The target is a stress-response A/B barrel domain-containing protein from Hyphomicrobiales: MQHMAVFNLRYAPESSEEASFIKTIEYLGTLQGVKNYKVWRQTGAQADFAFAISMEFETVADFRSYMLNEDHLNFAYDKWYPHIRNSMDINLEEMTDKEVGRP

The starting binder is a nanobody, numbered sequentially along its chain: QVQLQESGGGLVQAGGSLRLSCAASGNTDNIVASGWYRQAPGKERELVAGIFLGGTTIYADSVKGRFTISRDNAKNTVYLQMNSLKPEDTAVYYCAVVREDAGRPNLYNFYWGQGTQVTVSS

Predicted complex (target, then binder):
């Protein structure tokens, strides 16, 4: 499954605080069960969110374990929340070939 | 549109206790997490304690066993009971809440109080 968070920071674009935060959130990619971790910058005009993170988990159970993991919770409160203005979670499951009409 | 008002700060001698309160007003439905942070002069703001909607709590290592976060849903108020205070606990204490938007699930907005000073003298 795919987990994404889209977010805005409390800092001006291209500020040193922005760069520092983007470096800090690389830590999330080291947590247990996280695969294919990426950090994204929004390039679309008139978009609501400037940044995203994405990660994959082999199972929903692995994702739930990540969400409840003490290291993740401590990071979220200590290093994430103080810097975020707003965010949206996006959790995705790949549709099967049958569901999308592939032979 | 959540307003947060901290109270209960002040001057206290080492070993003493204080109870901080954070009253939320405005659109207080759908608060999914609340927390206390602190900032000492010349230092970055750091987590003290957090409480999730389901009642799960977390604490910074430096305050475990001394501080207790709790919530009174009827009053829309989050508390921080601070016991065995040390001079190192001297800081401005900030309340924070995370609210899920009523019309857009999984959209979170973050709100902060103005802060209340806690000073612990030796």

Every structure and every effect on binding described here was computed, and none was measured in an experiment.

## Candidate 1: R104H+N106V

The R104H+N106V variant was predicted to bind far less tightly than the starting design. In the binder's CDR3 loop, Arg104 had rested against the target's Met88, and Asn106 had shared a backbone hydrogen bond with the target's Asp89. The variant could not be placed reliably on the target, leaving no new contacts to explain the loss.

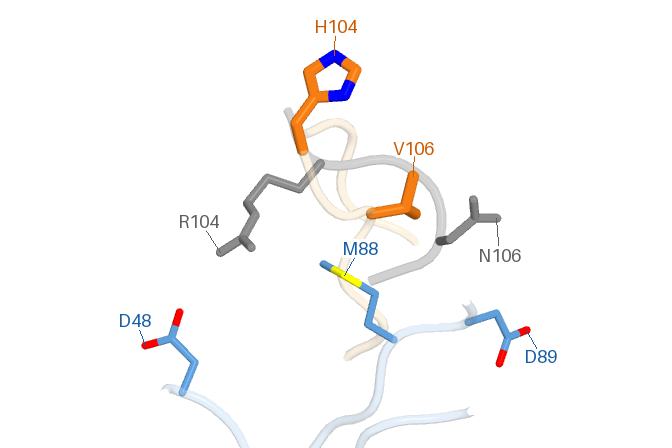
R104H+N106V laid onto the earlier pose near target Asp48, Met88 and Asp89, with old side chains gray, new ones orange and target residues blue. In every panel, a dashed line is a polar contact in that particular model; some don't hold up in repeat predictions, and the text doesn't count them.

## Candidate 2: N106G+L107D+F110R

N106G+L107D+F110R yielded a binder with a much weaker predicted grip than the starting design, and again no trustworthy pose emerged. The binder's Leu107 had touched the target's Phe49 and Met88, while its Phe110 lay against Tyr81, Ile84 and Asn86. Putting charges on these largely hydrophobic surfaces was plausibly costly, though the three edits could not be separated.

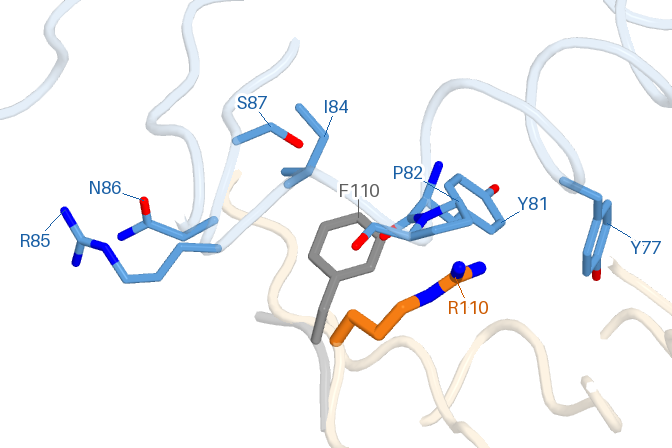
F110R laid onto the earlier pose, among target residues including Tyr81, Ile84 and Asn86.

## Candidate 3: F52Y+N109Y

With F52Y+N109Y, the design was predicted to be a better binder than the start, and it became the current lead. In CDR2, Tyr52 kept phenylalanine's contacts with the target's Leu73 and Tyr77 and added a hydrogen bond to its Tyr81. In CDR3, Asn109 had only grazed the target's Arg85 and Asn86, whereas the larger Tyr109 settled against Asn86. Either gain may have helped.

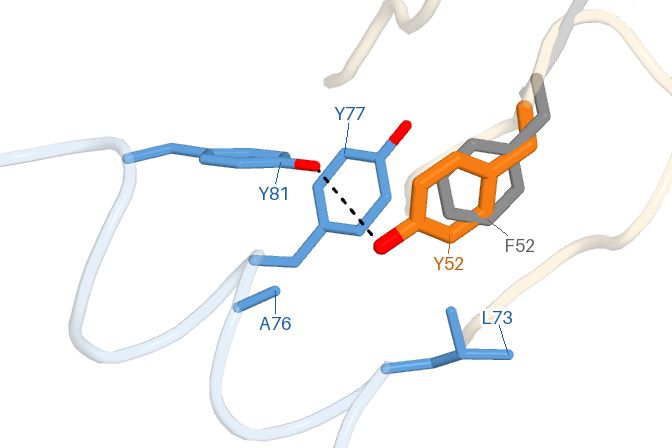
F52Y beside the target's Leu73, Tyr77 and Tyr81.

## Candidate 4: I58F+Y108M

Once I58F+Y108M was made, the binder was expected to hold the target more loosely than the current lead. Ile58 in CDR2 had fitted against the target's Leu73, Asn74 and Tyr77, but phenylalanine merely brushed Asn74. The binder's Met108 kept the backbone bond to the target's Ser87 while losing tyrosine's contact with Asp89.

Despite some new packing elsewhere, the binder's Ser34 and Ile51 lost their hydrogen bonds to the target's Tyr77, and Tyr52 lost its bond to Tyr81. This suggests that a bulkier hydrophobic residue can unsettle its neighbors' fit.

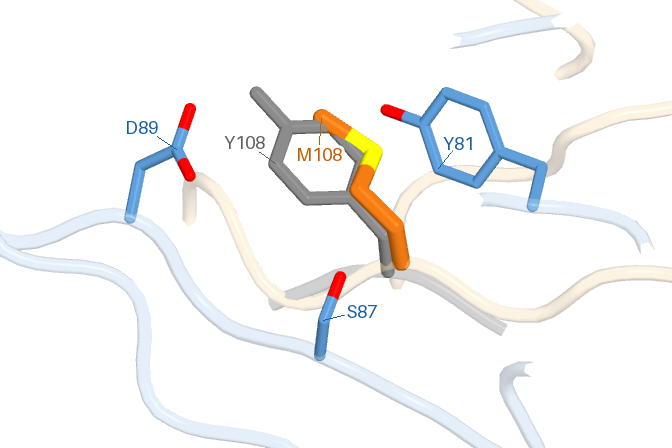
Y108M near the target's Tyr81, Ser87 and Asp89.

## Candidate 5: D29F+I58Q+N106G

The modelled complex with the D29F+I58Q+N106G variant was less tight than the current lead's. The binder's position 29, in CDR1, made no steady contact with either residue, and Gly106 retained the backbone bond to the target's Asp89 while giving up side-chain contact. Gln58 kept only the target's Leu73 among isoleucine's partners, so a polar residue may be a poorer match for this patch.

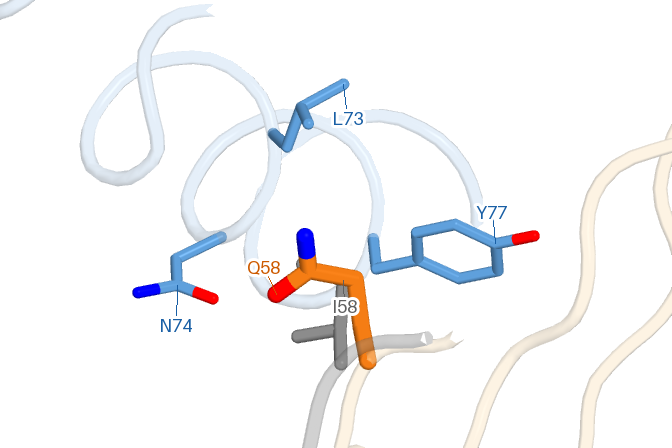
I58Q facing the target's Leu73, Asn74 and Tyr77.

## Candidate 6: I51L+N106V

I51L+N106V produced a binder predicted to grip far less firmly than the current lead, with no dependable pose. Both original residues had bonded through their backbones, Ile51 to the target's Tyr77 and Asn106 to its Asp89. Valine at 106 had now appeared in two large losses. Its branched side chain might restrict the loop's shape, but it was never tested alone.

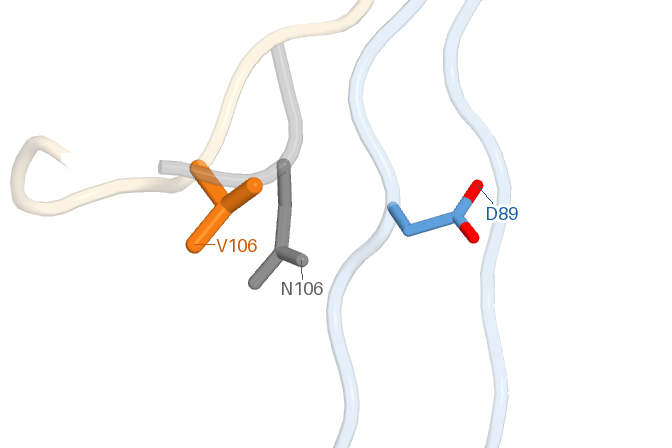
N106V next to the target's Asp89.

## Candidate 7: R99N+N106G+F110Y

R99N+N106G+F110Y made for a likely better binder than the current lead, by prediction, and all three edits were carried forward. The binder's position 99 stayed clear of the target, and Gly106 preserved the backbone bond to the target's Asp89.

The conspicuous change was at binder position 110. Tyrosine kept phenylalanine's contacts with the target's Tyr81, Ile84 and Asn86 and its backbone bond to Arg85. It added hydrogen bonds to Trp80 and Ser87, closer packing with Trp80 and Arg85, and a bond from its backbone to Arg10. A ring tipped with a hydroxyl seems well suited to this partly polar site, although the edit was not isolated.

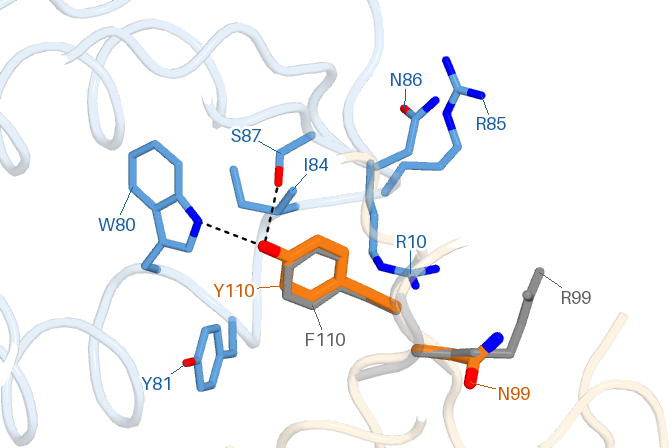
F110Y+R99N, with target residues including Arg10, Trp80, Tyr81 and Ser87.

## Candidate 8: V98I+Y110W+Y111F

After V98I+Y110W+Y111F, the binder's predicted hold was much looser than the current lead's. Its Ile98 touched the target's Tyr81 as valine had, and Phe111 lost only a faint contact with the target's Arg10. Trp110 still lay against the target but gave up the hydrogen bonds to Arg10, Trp80 and Ser87, probably because the larger ring cannot reproduce tyrosine's geometry. The binder's Ile58 also slipped off the target's Asn74.

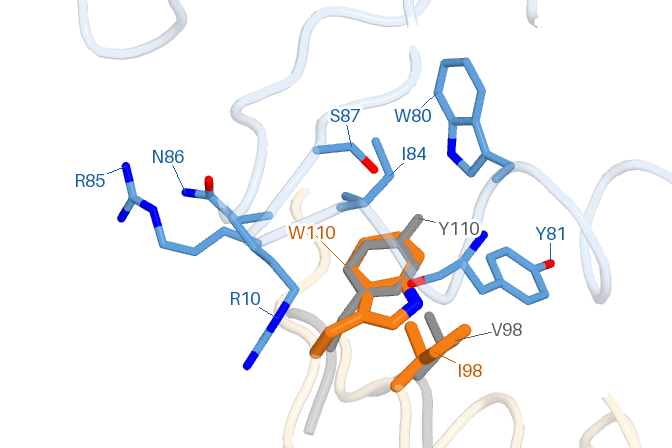
Y110W+V98I, with target residues including Trp80, Tyr81, Ile84 and Ser87.

## Candidate 9: T56I+I58Q

The T56I+I58Q variant was computed to bind less tightly than the current lead. In CDR2, Thr56 had skimmed the target's Leu73, and isoleucine extended that light touch to Leu68. Gln58 again covered less of the target than isoleucine, this time keeping only Tyr77, which makes it the likelier cause.

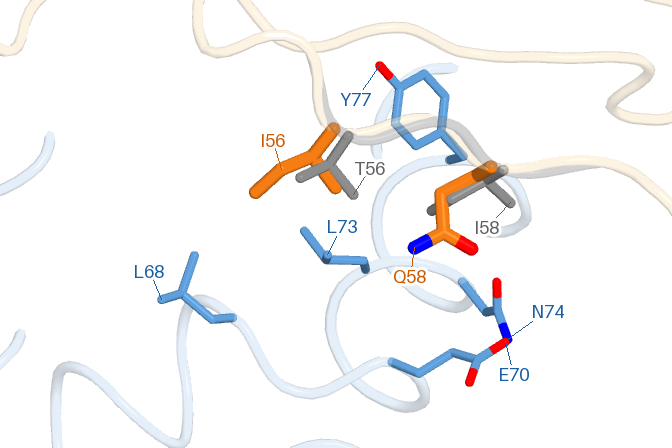
I58Q+T56I near the target's Leu68, Leu73, Asn74 and Tyr77.

## Candidate 10: Y52F+G106N+Y110F

Y52F+G106N+Y110F, which restored three starting residues, yielded a weaker predicted grip than the current lead's. The binder's Asn106 regained side-chain contact with the target's Asp89. However, Phe52 lost the hydrogen bond to the target's Tyr81, and Phe110 lost those to Trp80, Ser87 and Arg85. Both rings still made contact, which points to the missing hydroxyls, taken together, as the probable cost.

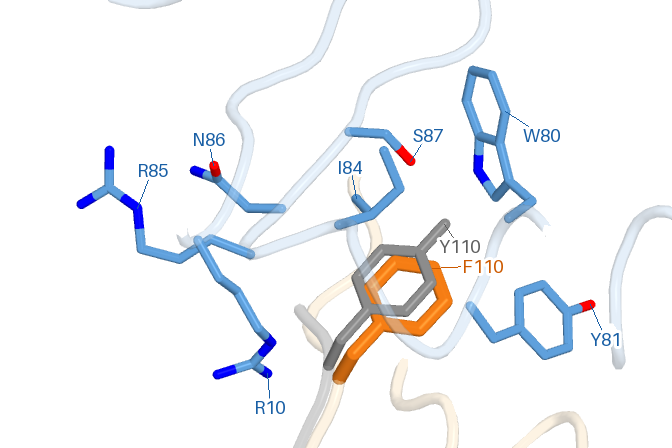
Y110F among target residues including Trp80, Arg85 and Ser87.

## Candidate 11: I58D+L107N

With I58D+L107N, the model indicated a far poorer binder than the current lead and found no convincing pose. Ile58 had covered the target's Leu73, Asn74 and Tyr77, and Leu107 had leaned on its Met88. Aspartate and asparagine are short and prefer water, so they were plausibly poor substitutes on these surfaces.

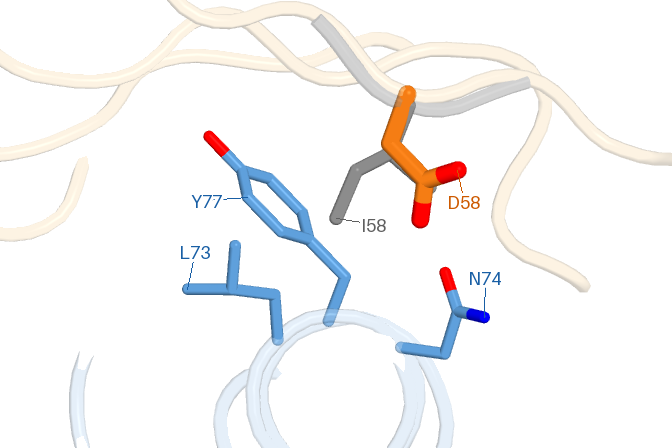
I58D laid onto the earlier pose beside the target's Leu73, Asn74 and Tyr77.

## Candidate 12: G55V+T56I

Once G55V+T56I was made, the binder was expected to grip more tightly than the current lead, which it replaced. Val55, like glycine, had no steady target contact, and Ile56 lightly touched the target's Leu68 as well as Leu73. The binder's Tyr52 gained the target's Leu68 but lost Tyr77 and its bond to Tyr81, while Ile58 lost Asn74. CDR2 may have shifted toward the leucines, but the contacts do not clearly explain the gain.

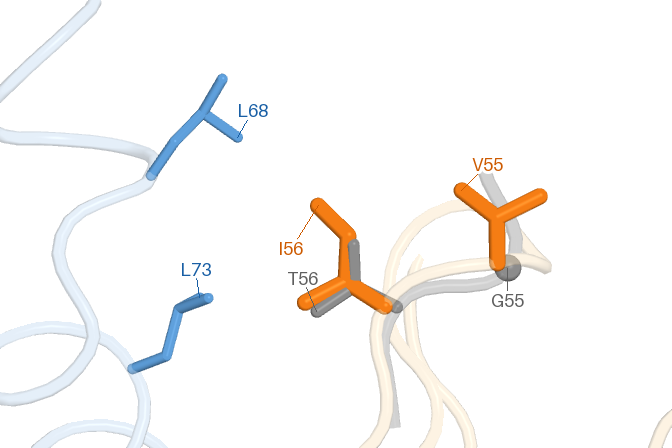
T56I+G55V near the target's Leu68 and Leu73.

## Candidate 13: G103V+R104I

The G103V+R104I complex was predicted to be about as tight as the current lead's. Neither of these CDR3 positions had been in steady contact in the current lead, and Val103 remained clear. Ile104 brushed the target's Met88 while the binder's Leu107 lost contact with it, an apparently even trade.

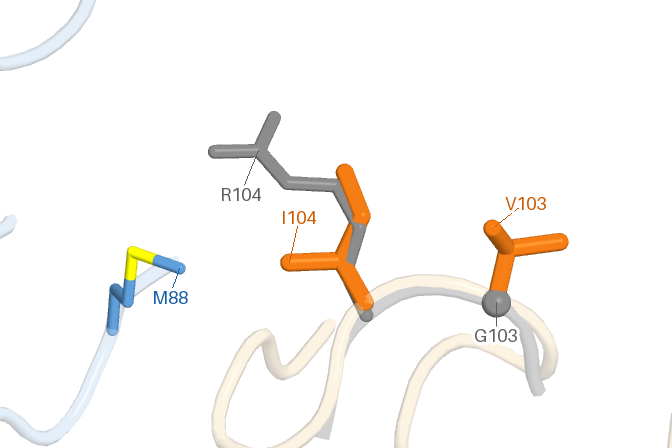
R104I+G103V near the target's Met88.

## Candidate 14: Y109N+Y110R

Y109N+Y110R gave a binder with a far weaker computed grip than the current lead. Asn109 only grazed the target's Asn86, where tyrosine had sat firmly. Arg110 bonded to the backbone of the target's Tyr81 and Ile84, but lost most of tyrosine's packing and its bonds to Trp80 and Ser87. It also brought a positive charge close to the target's Arg10, a likely source of repulsion. Renewed contact between the binder's Leu107 and the target's Phe49 did not compensate.

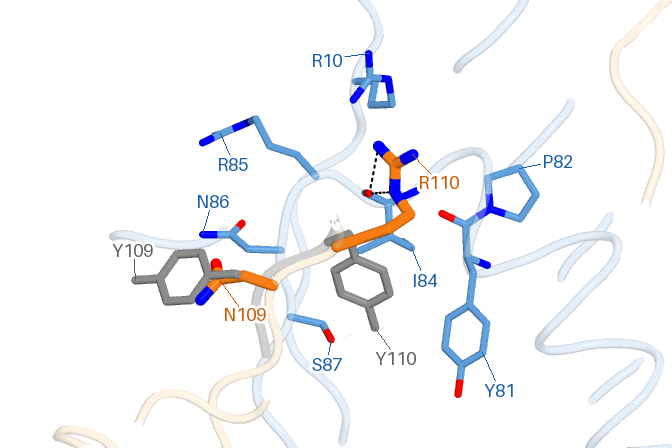
Y110R+Y109N, with target residues including Arg10, Tyr81, Ile84 and Asn86.

## Candidate 15: D29F+I58Q+R104I

D29F+I58Q+R104I left the binder likely on par with the current lead in the model. Its Phe29 stayed off the target, and Gln58 touched the target's Tyr77 as isoleucine had. Ile104 again lightly met the target's Met88 while the binder's Leu107 let go, so little changed overall.

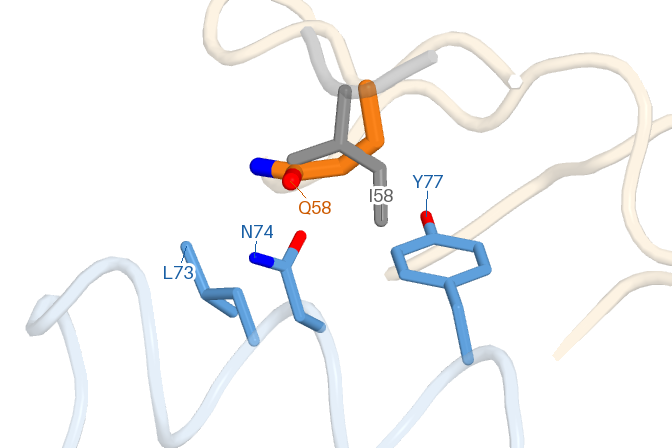
I58Q beside the target's Leu73, Asn74 and Tyr77.

## Candidate 16: D29F+R104I

After D29F+R104I, the binder was predicted to hold on more tightly than the current lead, and it took that place. Phe29 still made no steady contact, but Ile104 now sat firmly against the target's Met88, a natural hydrophobic partner, taking over from the binder's Leu107. The only difference from the previous candidate was isoleucine instead of glutamine at 58, so Ile58 was favored in this setting.

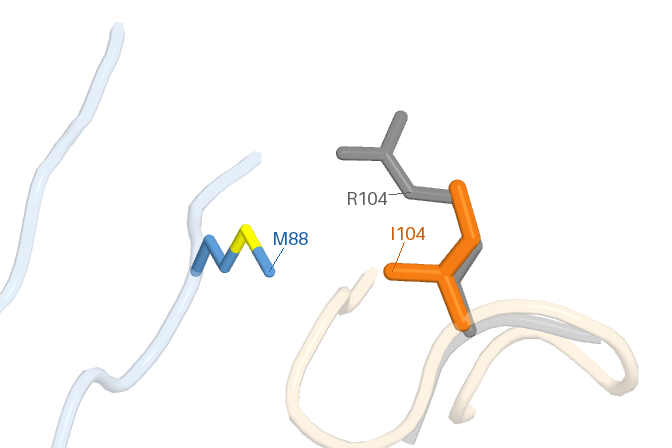
R104I next to the target's Met88.

## Candidate 17: Y108R+Y110W

The Y108R+Y110W variant was modelled as binding much less tightly than the current lead. The binder's Arg108 kept the backbone bond to the target's Ser87 and formed a salt bridge with its Asp89. Trp110, however, retained only the target's Tyr81 and a backbone bond to Arg10. Losing most of tyrosine's network probably outweighed both the salt bridge and small packing gains elsewhere.

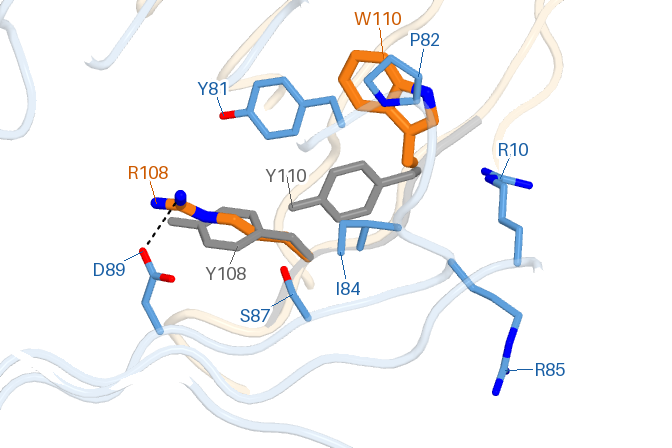
Y110W+Y108R, with target residues including Arg10, Tyr81, Ser87 and Asp89.

## Candidate 18: G50Y+G106R

G50Y+G106R yielded a binder expected to grip far less firmly than the current lead. Its Arg106 kept the backbone bond to the target's Asp89 and added side-chain contact. In CDR2, Gly50 had scarcely met the target's Tyr77, whereas Tyr50 pressed against Leu73 and Tyr77 and bonded to the backbone of Leu73 and Asn74.

Other contacts rearranged, and the binder's Ser34 and Ile51 lost their bonds to the target's Tyr77. The space left by glycine may be what lets that ring seat properly.

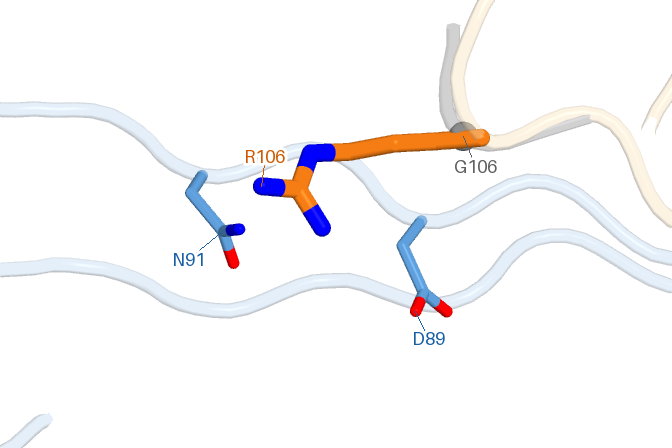
G106R near the target's Asp89 and Asn91.

## What this target wants

The best design was candidate 16, carrying D29F+F52Y+G55V+T56I+R99N+R104I+N106G+N109Y+F110Y. It had a confidently modelled interface and was predicted to bind far better than the start.

Its sequence: QVQLQESGGGLVQAGGSLRLSCAASGNTFNIVASGWYRQAPGKERELVAGIYLGVITIYADSVKGRFTISRDNAKNTVYLQMNSLKPEDTAVYYCAVVNEDAGIPGLYYYYWGQGTQVTVSS

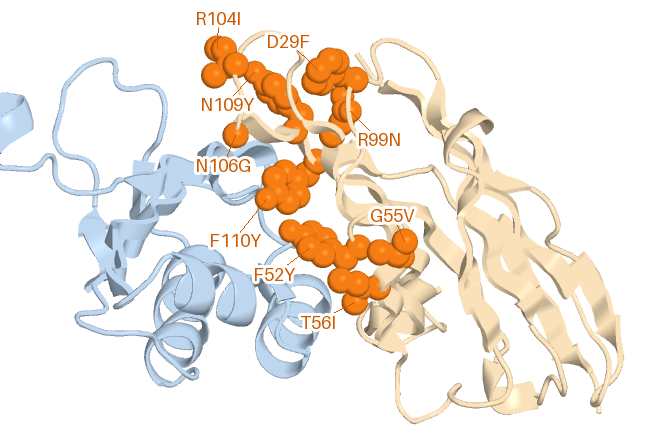
The whole final complex, with the target pale blue, the binder pale orange and side chains that differ from the start as orange spheres.

Along the target's strand from Arg85 to Asp89, the predictions favor backbone pairing with binder positions 106, 108 and 110. Glycine suffices at 106, tyrosines suit 108 and 109, and a hydrophobic residue at 104 or 107 can cover the target's Met88. The richest contacts come from the binder's Tyr110, which combines ring packing with hydrogen bonds to the target's Trp80 and Ser87.

Around the target's Tyr77, the predictions favor keeping the binder's Gly50 small, Ile58 hydrophobic and compact, and the hydrogen bonds from Ser34, Tyr37 and Ile51 intact. The binder's Tyr52 covers the target's Leu68 and Leu73, Ala33 and Val98 meet Tyr81, and framework residues Tyr37 and Trp112 meet Pro82.

The predictions argue against tryptophan or arginine at binder position 110, valine at 106, polar residues at 58 or 107, and extra bulk at 50 or 58. Most of these were tested only alongside other edits, so they are cautions rather than rules.